Substitutions in a nanobody against an NfeD-like domain

The surface this nanobody covers is a patch of aromatic and aliphatic side chains, interspersed with polar groups and backbone available for hydrogen bonding. It belongs to an NfeD-like C-terminal domain-containing protein from Oscillatoriales.

Target: MISWFKRSDQPNHMFTCSSVQLFPTAVPGTVAEAICPGQTGWVKCQGSFWKAKLYNSSGEITLEPNQTIRAVGREGITLLVIAES

Starting nanobody: QVQLQESGGGLVQAGGSLRLSCAVSGSISTIYFDDWYRQAPGKQRELVASLMNGRVAFYADSVKGRFTITRDNAKNTVYLQMNSLKPEDTAVYYCHALVTLSPDDDDYYEYWGQGTQVTVSS

Predicted structure:
């Protein structure tokens, strides 16, 4: 049976939006651009800027610039973050 | 045009060591993640080690303390040093990278190597 799957050489279409990989150890960072519920923002982490979104948020939390966060995983190259608290 | 090529696999006795290499050819801009996966016969492919932005390494519990992932930026090569090898480490090992090809490109690309066999005898 021939599969109609999209290939791995199709960036941003198949692989990075659908799989979550959790880090065994959280990585600290700071918010660069606000992260609103259900939306991506930006963080500075490990010397670089990364797109980021909330991990398992309660739906009303917004992370504001300069706020300390922890990256707990990734979905593709988008970091999954929680507030440092 | 970007290609990942593994080398360094082979046969080794339990307790031994191997170093796997993954050479990256072609033009890339940024490497977000360098990863090593493995797949044993009859099992699902599993993440073994991941290197975030060349700075922070993550490991599966089964290999932590025994395996080390590093990157040599000058040679554009990722390594997996495997020490204290056990028969359960027997698998095909695949290198994997998430990269951008241009500084102005907001797309990223996923590349896989072809795999290298590691066999650990008891």
């Amino acid at each position: 049976m021939i599969s109609w799957f999209k290939r791995s050489d199709q960036p941003n279409h198949m692989f990075t939006c659908s799989s979550v990989q959790l880090f065994p150890t959280a990585v600290p960072g700071t918010v660069a651009e606000a992260i609103c519920p259900g939306q991506t923002g930006w963080v500075k982490c490990q010397g670089s800027f990364w797109k980021a979104k909330l991990y398992n948020s309660s739906g009303e939390i917004t992370l504001e610039p300069n706020q300390t966060i922890r990256a707990v995983g990734r979905e593709g190259i988008t970091l999954l973050v929680i507030a440092e608290s | 045009q970007v290609q990942l090529q593994e080398s360094g696999g082979g046969l080794v006795q339990a307790g031994g060591s191997l170093r796997l290499s993954c050479a990256v050819s072609g033009s890339i801009s940024t490497i977000y993640f360098d990863d090593w996966y493995r797949q044993a016969p009859g099992k699902q492919r599993e993440l073994v080690a991941s290197l975030m932005n060349g700075r922070v390494a993550f490991y599966a519990d089964s290999v932590k303390g025994r395996f080390t992932i590093t990157r040599d930026n000058a040679k554009n090569t990722v390594y997996l040093q495997m020490n204290s090898l056990k028969p359960e480490d027997t698998a095909v090992y695949y290198c994997h990278a998430l990269v951008t090809l241009s500084p102005d490109d907001d797309d990223y690309y996923e590349y896989w190597g072809q795999g290298t066999q590691v066999t650990v005898s008891s």

All structures and outcomes here are computed, and none has been confirmed by experiment. Numbering runs sequentially along each chain, without an antibody scheme, and residues are the nanobody's unless assigned to the target.

At the start, Y32 and F33 of CDR1 and M52 and F58 of CDR2 cover the region around target F23 and W50. N53 and R55 hydrogen bond to the backbone of target Q46, and D35 forms a salt bridge with target R74. From CDR3, L98 and Y108 meet target I77. We compare each variant with the parent, meaning the best design so far.

S102, in CDR3, has no lasting contact with the target. If we introduce S102D, should we expect a better binder?

Prediction: No, expect no meaningful change, so the starting design stays the parent. The aspartate also finds no partner, although the nanobody shifts and D106 gains a salt bridge with target K51.

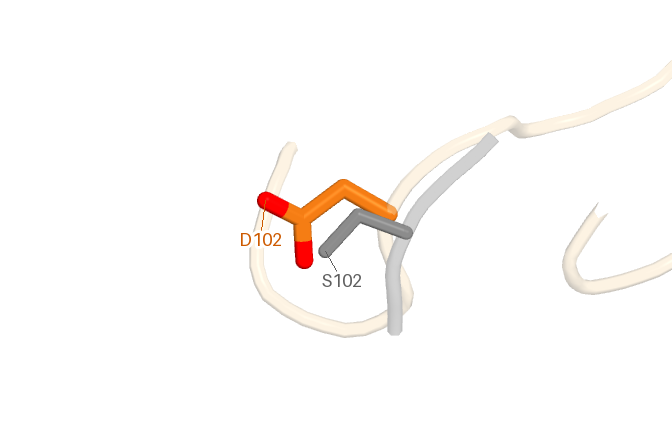
S102D, with the old binder overlaid on the new pose, shows the old side chain in gray and the new in orange, while target residues, otherwise blue, are too distant to appear. Dashes in these pictures mark polar contacts in a single prediction; some don't hold up in repeat predictions, and the text doesn't count them.

F58, in CDR2, rests against target F23, P24 and V27. We need a binder at least as good as the parent, so does F58L clear that bar?

Prediction: Yes, it surpasses it, and F58L is carried forward. Leucine keeps the same partners, while Y37 and L47 settle against target Q21 and L98 against target R74. The smaller hydrophobic side chain may permit this adjusted fit.

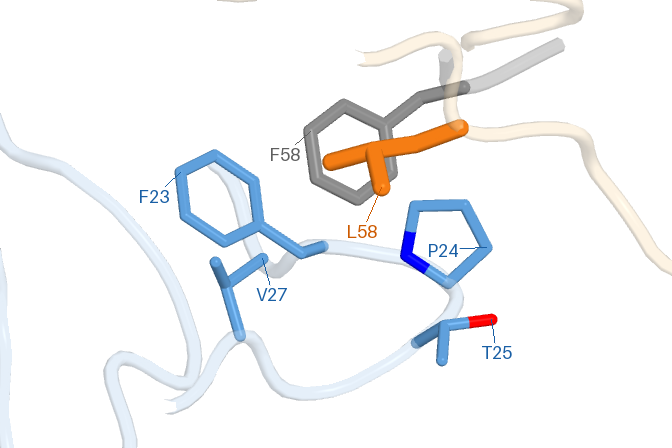
F58L beside target F23, P24, T25 and V27.

In this parent, Y108 of CDR3 hydrogen bonds to target S18 and lies against target G76 and I77. Is Y108F expected to enhance or reduce affinity?

Prediction: It is expected to reduce it. Phenylalanine holds no lasting contact, and Y37 loses target Q21 as the pose moves. The missing hydroxyl probably helps position the ring.

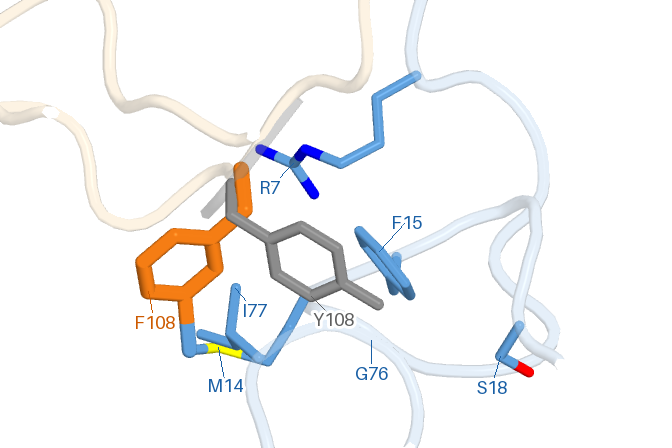
Y108F with target residues including S18, G76 and I77.

Suppose we replace that same tyrosine through Y108L and add Y111N at a CDR3 position with no regular partner. Should the binder improve?

Prediction: No, expect a decline. L108 only grazes target K6, and N111 target W4. In the altered pose, Y32 gains target F49 but loses target I77, and F33 loses target F23. Removing Y108 is a plausible cause, though the substitutions are not separated.

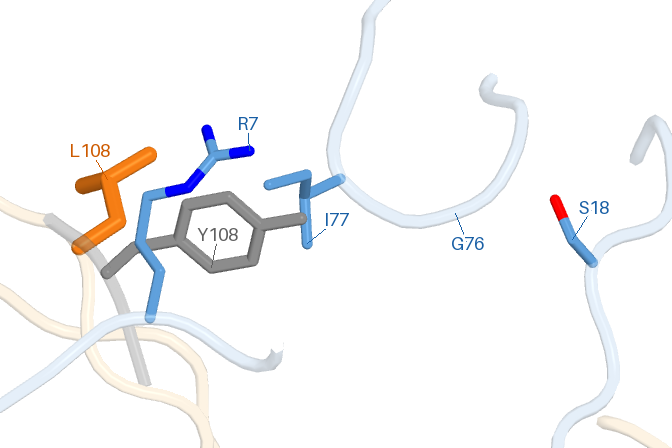
Y108L near target R7, S18, G76 and I77.

Y32, in CDR1, contacts target W50 and I77, whereas Y111 is unengaged. Does a variant with Y32D and Y111E at least equal the parent?

Prediction: No, it falls short. D32 retains target W50 but not I77, and E111 finds no partner. A short, charged side chain may cover this hydrophobic pair poorly, though either substitution could contribute.

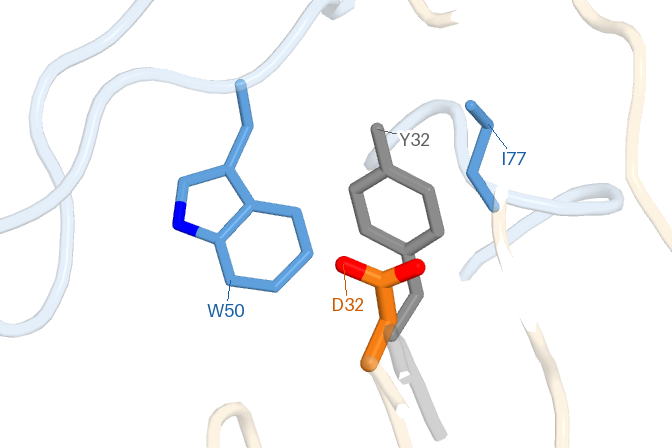
Y32D beside target W50 and I77.

L58 sits on target F23, P24 and V27. Should L58D raise or lower predicted affinity?

Prediction: It should lower it greatly. The nanobody can no longer be placed reliably, so we have no new contacts to inspect. The likely problem is the cost of stripping water from a carboxylate beside nonpolar side chains.

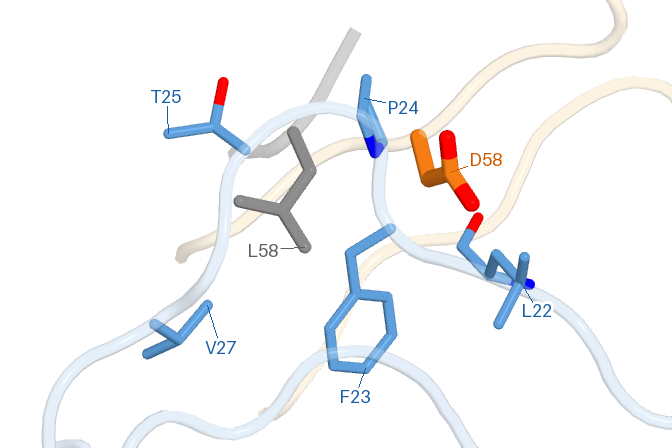
L58D with target residues including F23, P24 and V27.

Now take Y32, on target W50 and I77, together with L58 on its nonpolar patch. Would Y32R with L58T give us an improvement?

Prediction: No, a decline is expected. R32 keeps both partners and adds a hydrogen bond to the backbone of target F49, but T58 holds only target F23. Reduced coverage by the small, polar threonine may outweigh that gain.

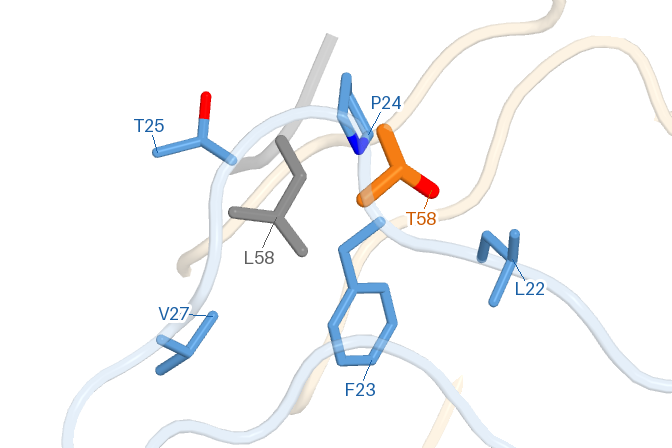
L58T near target L22, F23, P24, T25 and V27.

R55, in CDR2, hydrogen bonds to the backbone of target Q46, and L98, in CDR3, touches target R74 and I77. Does R55Y with L98W meet the parent's standard?

Prediction: No, it comes in below. Y55 merely brushes target Q46, while W98 lies against target G76 and I77, and Y108 loses target G76. Both the missing hydrogen bond and crowding by tryptophan could matter.

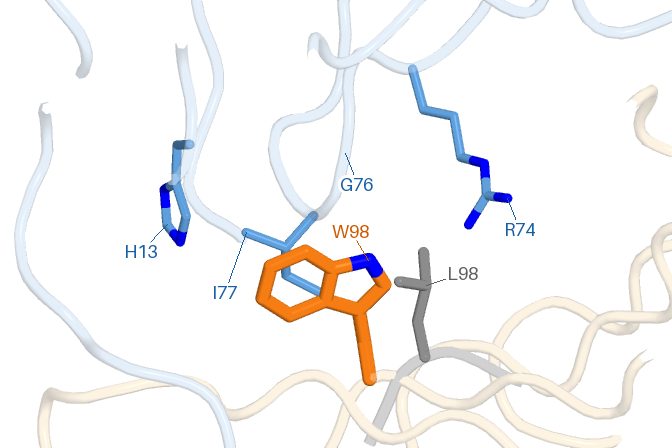
L98W among target H13, R74, G76 and I77.

L58 contacts target F23, P24 and V27, while D106 of CDR3 has no stable partner in this parent. Are L58F and D106L together expected to strengthen or weaken binding?

Prediction: They are expected to weaken it sharply, and no dependable pose emerges. Phenylalanine at 58 is compatible with the starting interface, so suspicion falls on D106L or the combination, but contacts cannot settle the matter.

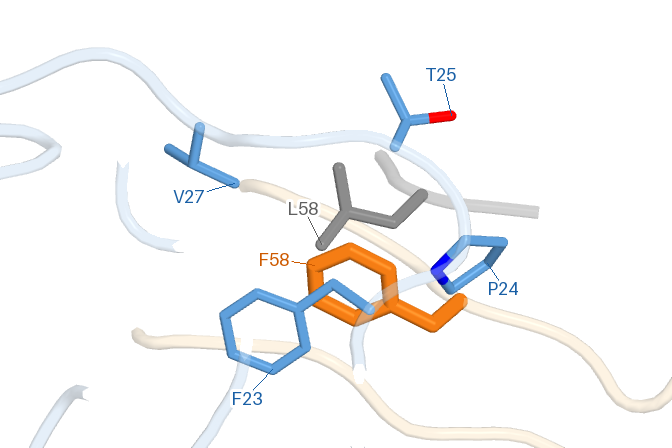
L58F beside target F23, P24, T25 and V27.

F33, in CDR1, spans target F23, W50 and R74, and L98 meets target R74 and I77. If we introduce F33L and L98P, should we expect a gain?

Prediction: No, expect a large decline, with the binding geometry left uncertain. Leucine offers less surface than the ring, and proline removes a backbone hydrogen bond donor near the base of CDR3. Either could undermine the interface.

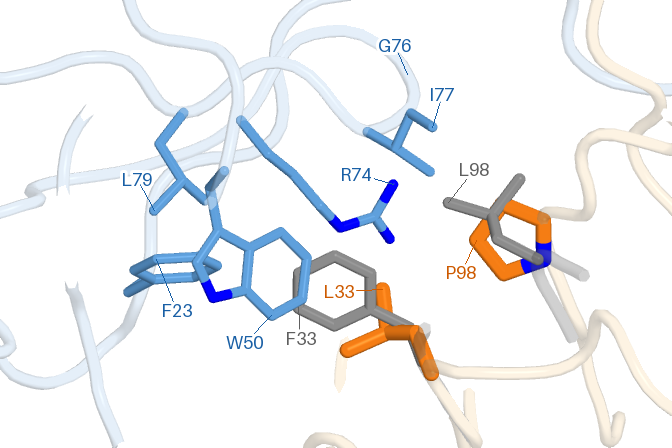
F33L and L98P, overlaid on the parent's pose, with target residues including F23, W50, R74 and I77.

M52, in CDR2, nestles among target V27, C45, Q46, W50 and L79, while R55 bonds to the backbone of target Q46. Can M52Y with R55K match the parent?

Prediction: No, it falls far short, and no convincing complex results. A rigid tyrosine may not fit where methionine bends into place, and lysine may not reproduce arginine's hydrogen bond.

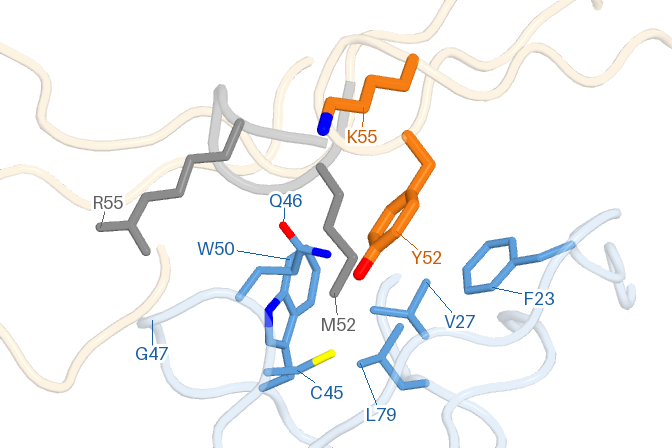
M52Y and R55K with target residues including V27, C45, Q46, W50 and L79.

T30, in CDR1, makes no consistent contact, and V56, in CDR2, leans on target Q46. Is T30R with V56K expected to enhance or reduce affinity?

Prediction: It is expected to enhance it greatly, and both substitutions join L58 in the parent. R30 lightly touches target S48, F49 and W50, K56 reaches target V27 as well as Q46, and R55 now rests against target Q46. The longer side chains may extend the covered surface, but neither can take sole credit.

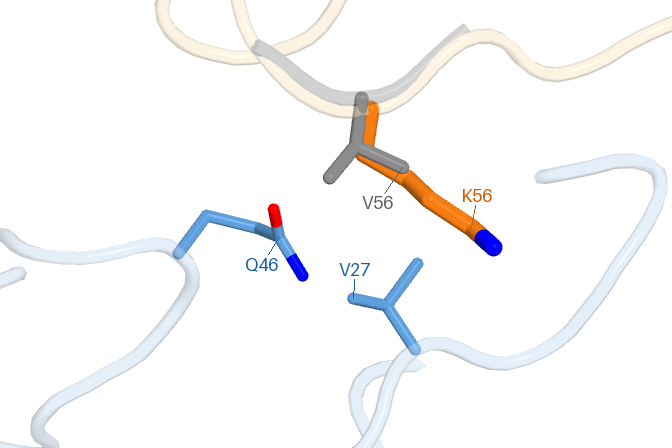
V56K beside target V27 and Q46.

R30 has only that light hold on target S48, F49 and W50, and Y59 of CDR2 skims target P24. Should R30N with Y59R improve matters?

Prediction: No, expect a poorer binder. N30 has no lasting contact, R59 still only skims target P24, and L98 loses target R74. This suggests that reach at position 30 is useful, although Y59R may share the blame.

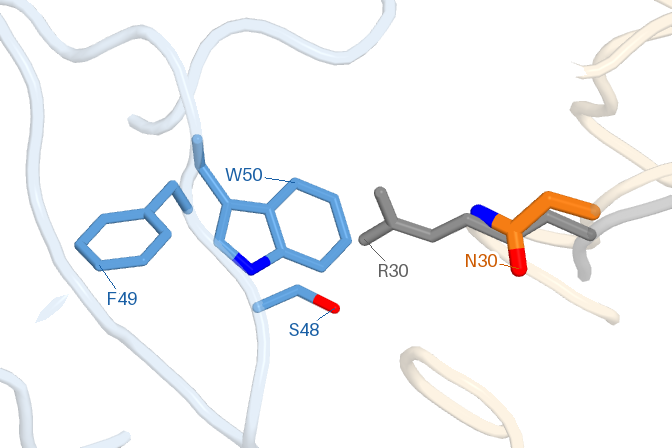
R30N near target S48, F49 and W50.

R55 both bonds to and lies along target Q46, while L58 covers target F23, P24 and V27. Does R55L with L58V clear the bar set by the parent?

Prediction: No, it misses by a wide margin. L55 touches target Q46 without the hydrogen bond, and V58 meets target P24 and T25 but loses target F23 and V27. Leucine's side chain cannot donate that bond, and valine is probably too short for its patch.

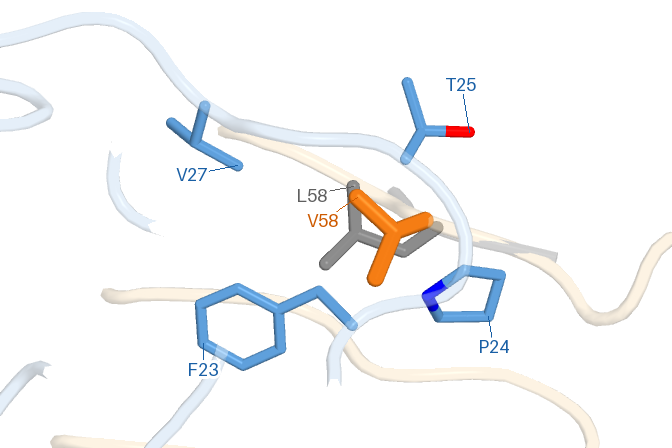
L58V beside target F23, P24, T25 and V27.

M52 now contacts target F23, V27, C45, Q46, W50 and L79. Should M52L alone strengthen or weaken predicted binding?

Prediction: It should weaken it greatly. Leucine retains only target F23 and V27, and the pose shifts. Both side chains are hydrophobic and similar in size, so methionine's flexible, unbranched shape is probably what suits this site.

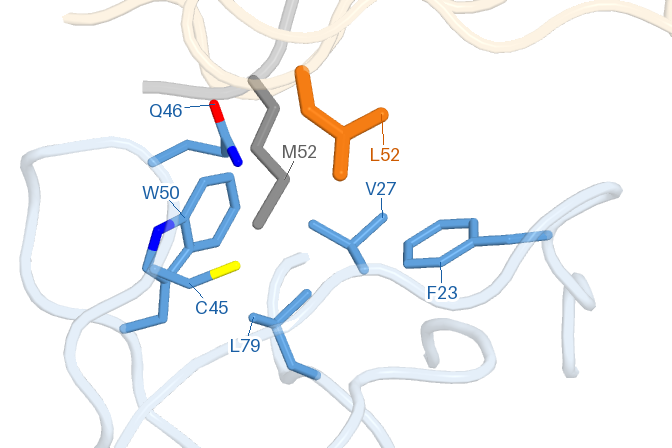
M52L among target F23, V27, C45, Q46, W50 and L79.

L58 still occupies target F23, P24 and V27, and Y109 of CDR3 touches target Q10. If we introduce L58F and Y109S, should the binder improve?

Prediction: Yes, improvement is expected, and both substitutions enter the parent. F58 keeps the same partners, S109 is unengaged, and R30 gains a hydrogen bond to the backbone of target F49. Yet D35 loses its salt bridge with target R74 and Y37 loses target Q21, so contacts do not fully explain the gain. The preference at 58 may depend on the surrounding sequence, or Y109S may supply the benefit.

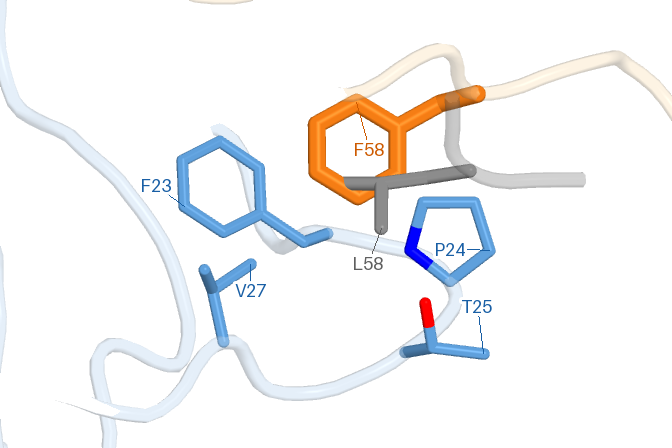
L58F with target F23, P24, T25 and V27.

In this parent, R55 keeps its hold on target Q46, and Y108 lies over target G76 and I77. Is a variant with R55G and Y108D at least as good?

Prediction: No, it is far poorer. G55 scarcely reaches target Q46, and D108 retains only target I77. N53 also loses its hydrogen bonds to target Q46 and S48, and M52 loses target F23, suggesting that glycine may loosen CDR2.

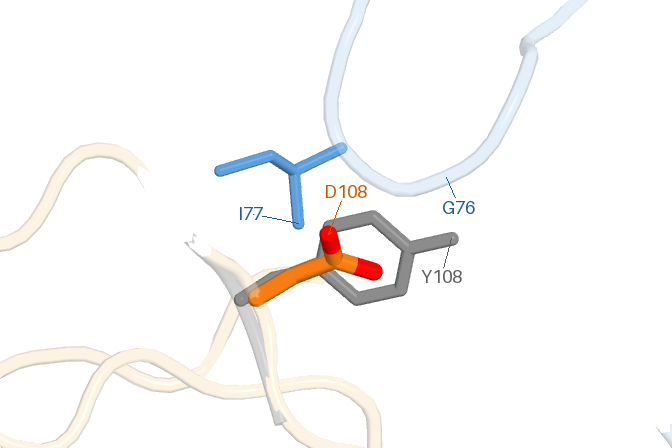
Y108D near target G76 and I77, with the old binder overlaid on the new pose.

T100, in CDR3, just grazes target I77, while Y108 covers target G76 and I77. Is T100W with Y108V expected to raise or lower affinity?

Prediction: It is expected to lower it markedly. W100 finds no stable partner, and V108 keeps only target I77. The shifted pose restores polar links to target R74 and Q21, which apparently cannot offset losing the tyrosine, adding the bulky tryptophan, or both.

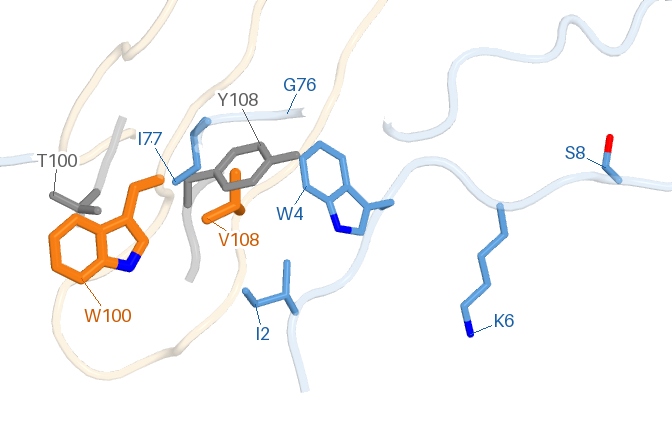
T100W and Y108V with target residues including W4, K6, G76 and I77.

R30 hydrogen bonds to the backbone of target F49, and L98 rests on target I77. Would R30I with L98I make a better binder?

Prediction: No, expect a steep decline. I30 is disengaged, I98 only brushes target R74 and I77, and N53 loses its bond to target S48. Isoleucine lacks arginine's reach and side-chain donors, and its branching near the backbone may also fit poorly at 98.

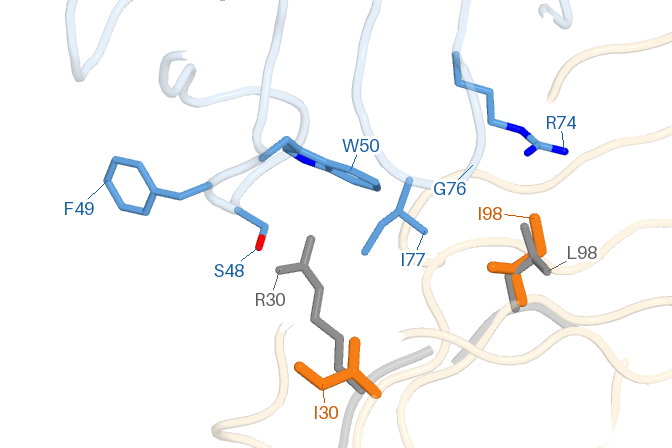
R30I and L98I with target S48, F49, W50, R74, G76 and I77.

The best design overall therefore carries T30R, V56K and Y109S, with position 58 back at its original phenylalanine. It is predicted to be far better than the start, and its interface is modelled with confidence.

Final nanobody: QVQLQESGGGLVQAGGSLRLSCAVSGSISRIYFDDWYRQAPGKQRELVASLMNGRKAFYADSVKGRFTITRDNAKNTVYLQMNSLKPEDTAVYYCHALVTLSPDDDDYSEYWGQGTQVTVSS

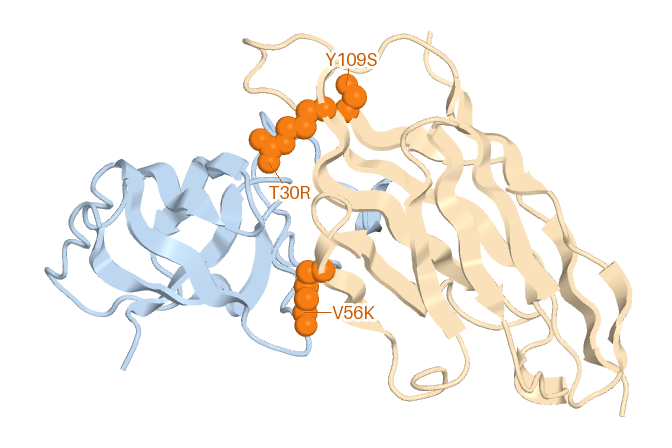
The final complex, with the target pale blue, the nanobody pale orange and side chains that differ from the start as orange spheres.

What, then, does this target want? The predictions favor hydrophobic coverage around target F23, W50 and I77, supplied by Y32, F33, M52, F58, L98 and Y108. Single substitutions give the clearest guidance: methionine over leucine at 52, tyrosine over phenylalanine at 108, and a sizeable nonpolar residue at 58, where leucine and phenylalanine each appear in an improved design.

Around that core, they favor hydrogen bonds to the target backbone, from N53 and R55 to target Q46 and from R30 to target F49, along with a long side chain such as lysine at 56. The evidence for 30, 55 and 56 comes from paired substitutions and is less certain. Tyrosine at 109 and the salt bridge to target R74 appear dispensable.

The predictions argue against aspartate at 58 and, more tentatively, against short replacements at 30, 32, 58 and 108, or exchanging F33, R55 or L98. Even a conservative substitution can be costly when it removes the particular shape or hydrogen bonding group that a site uses.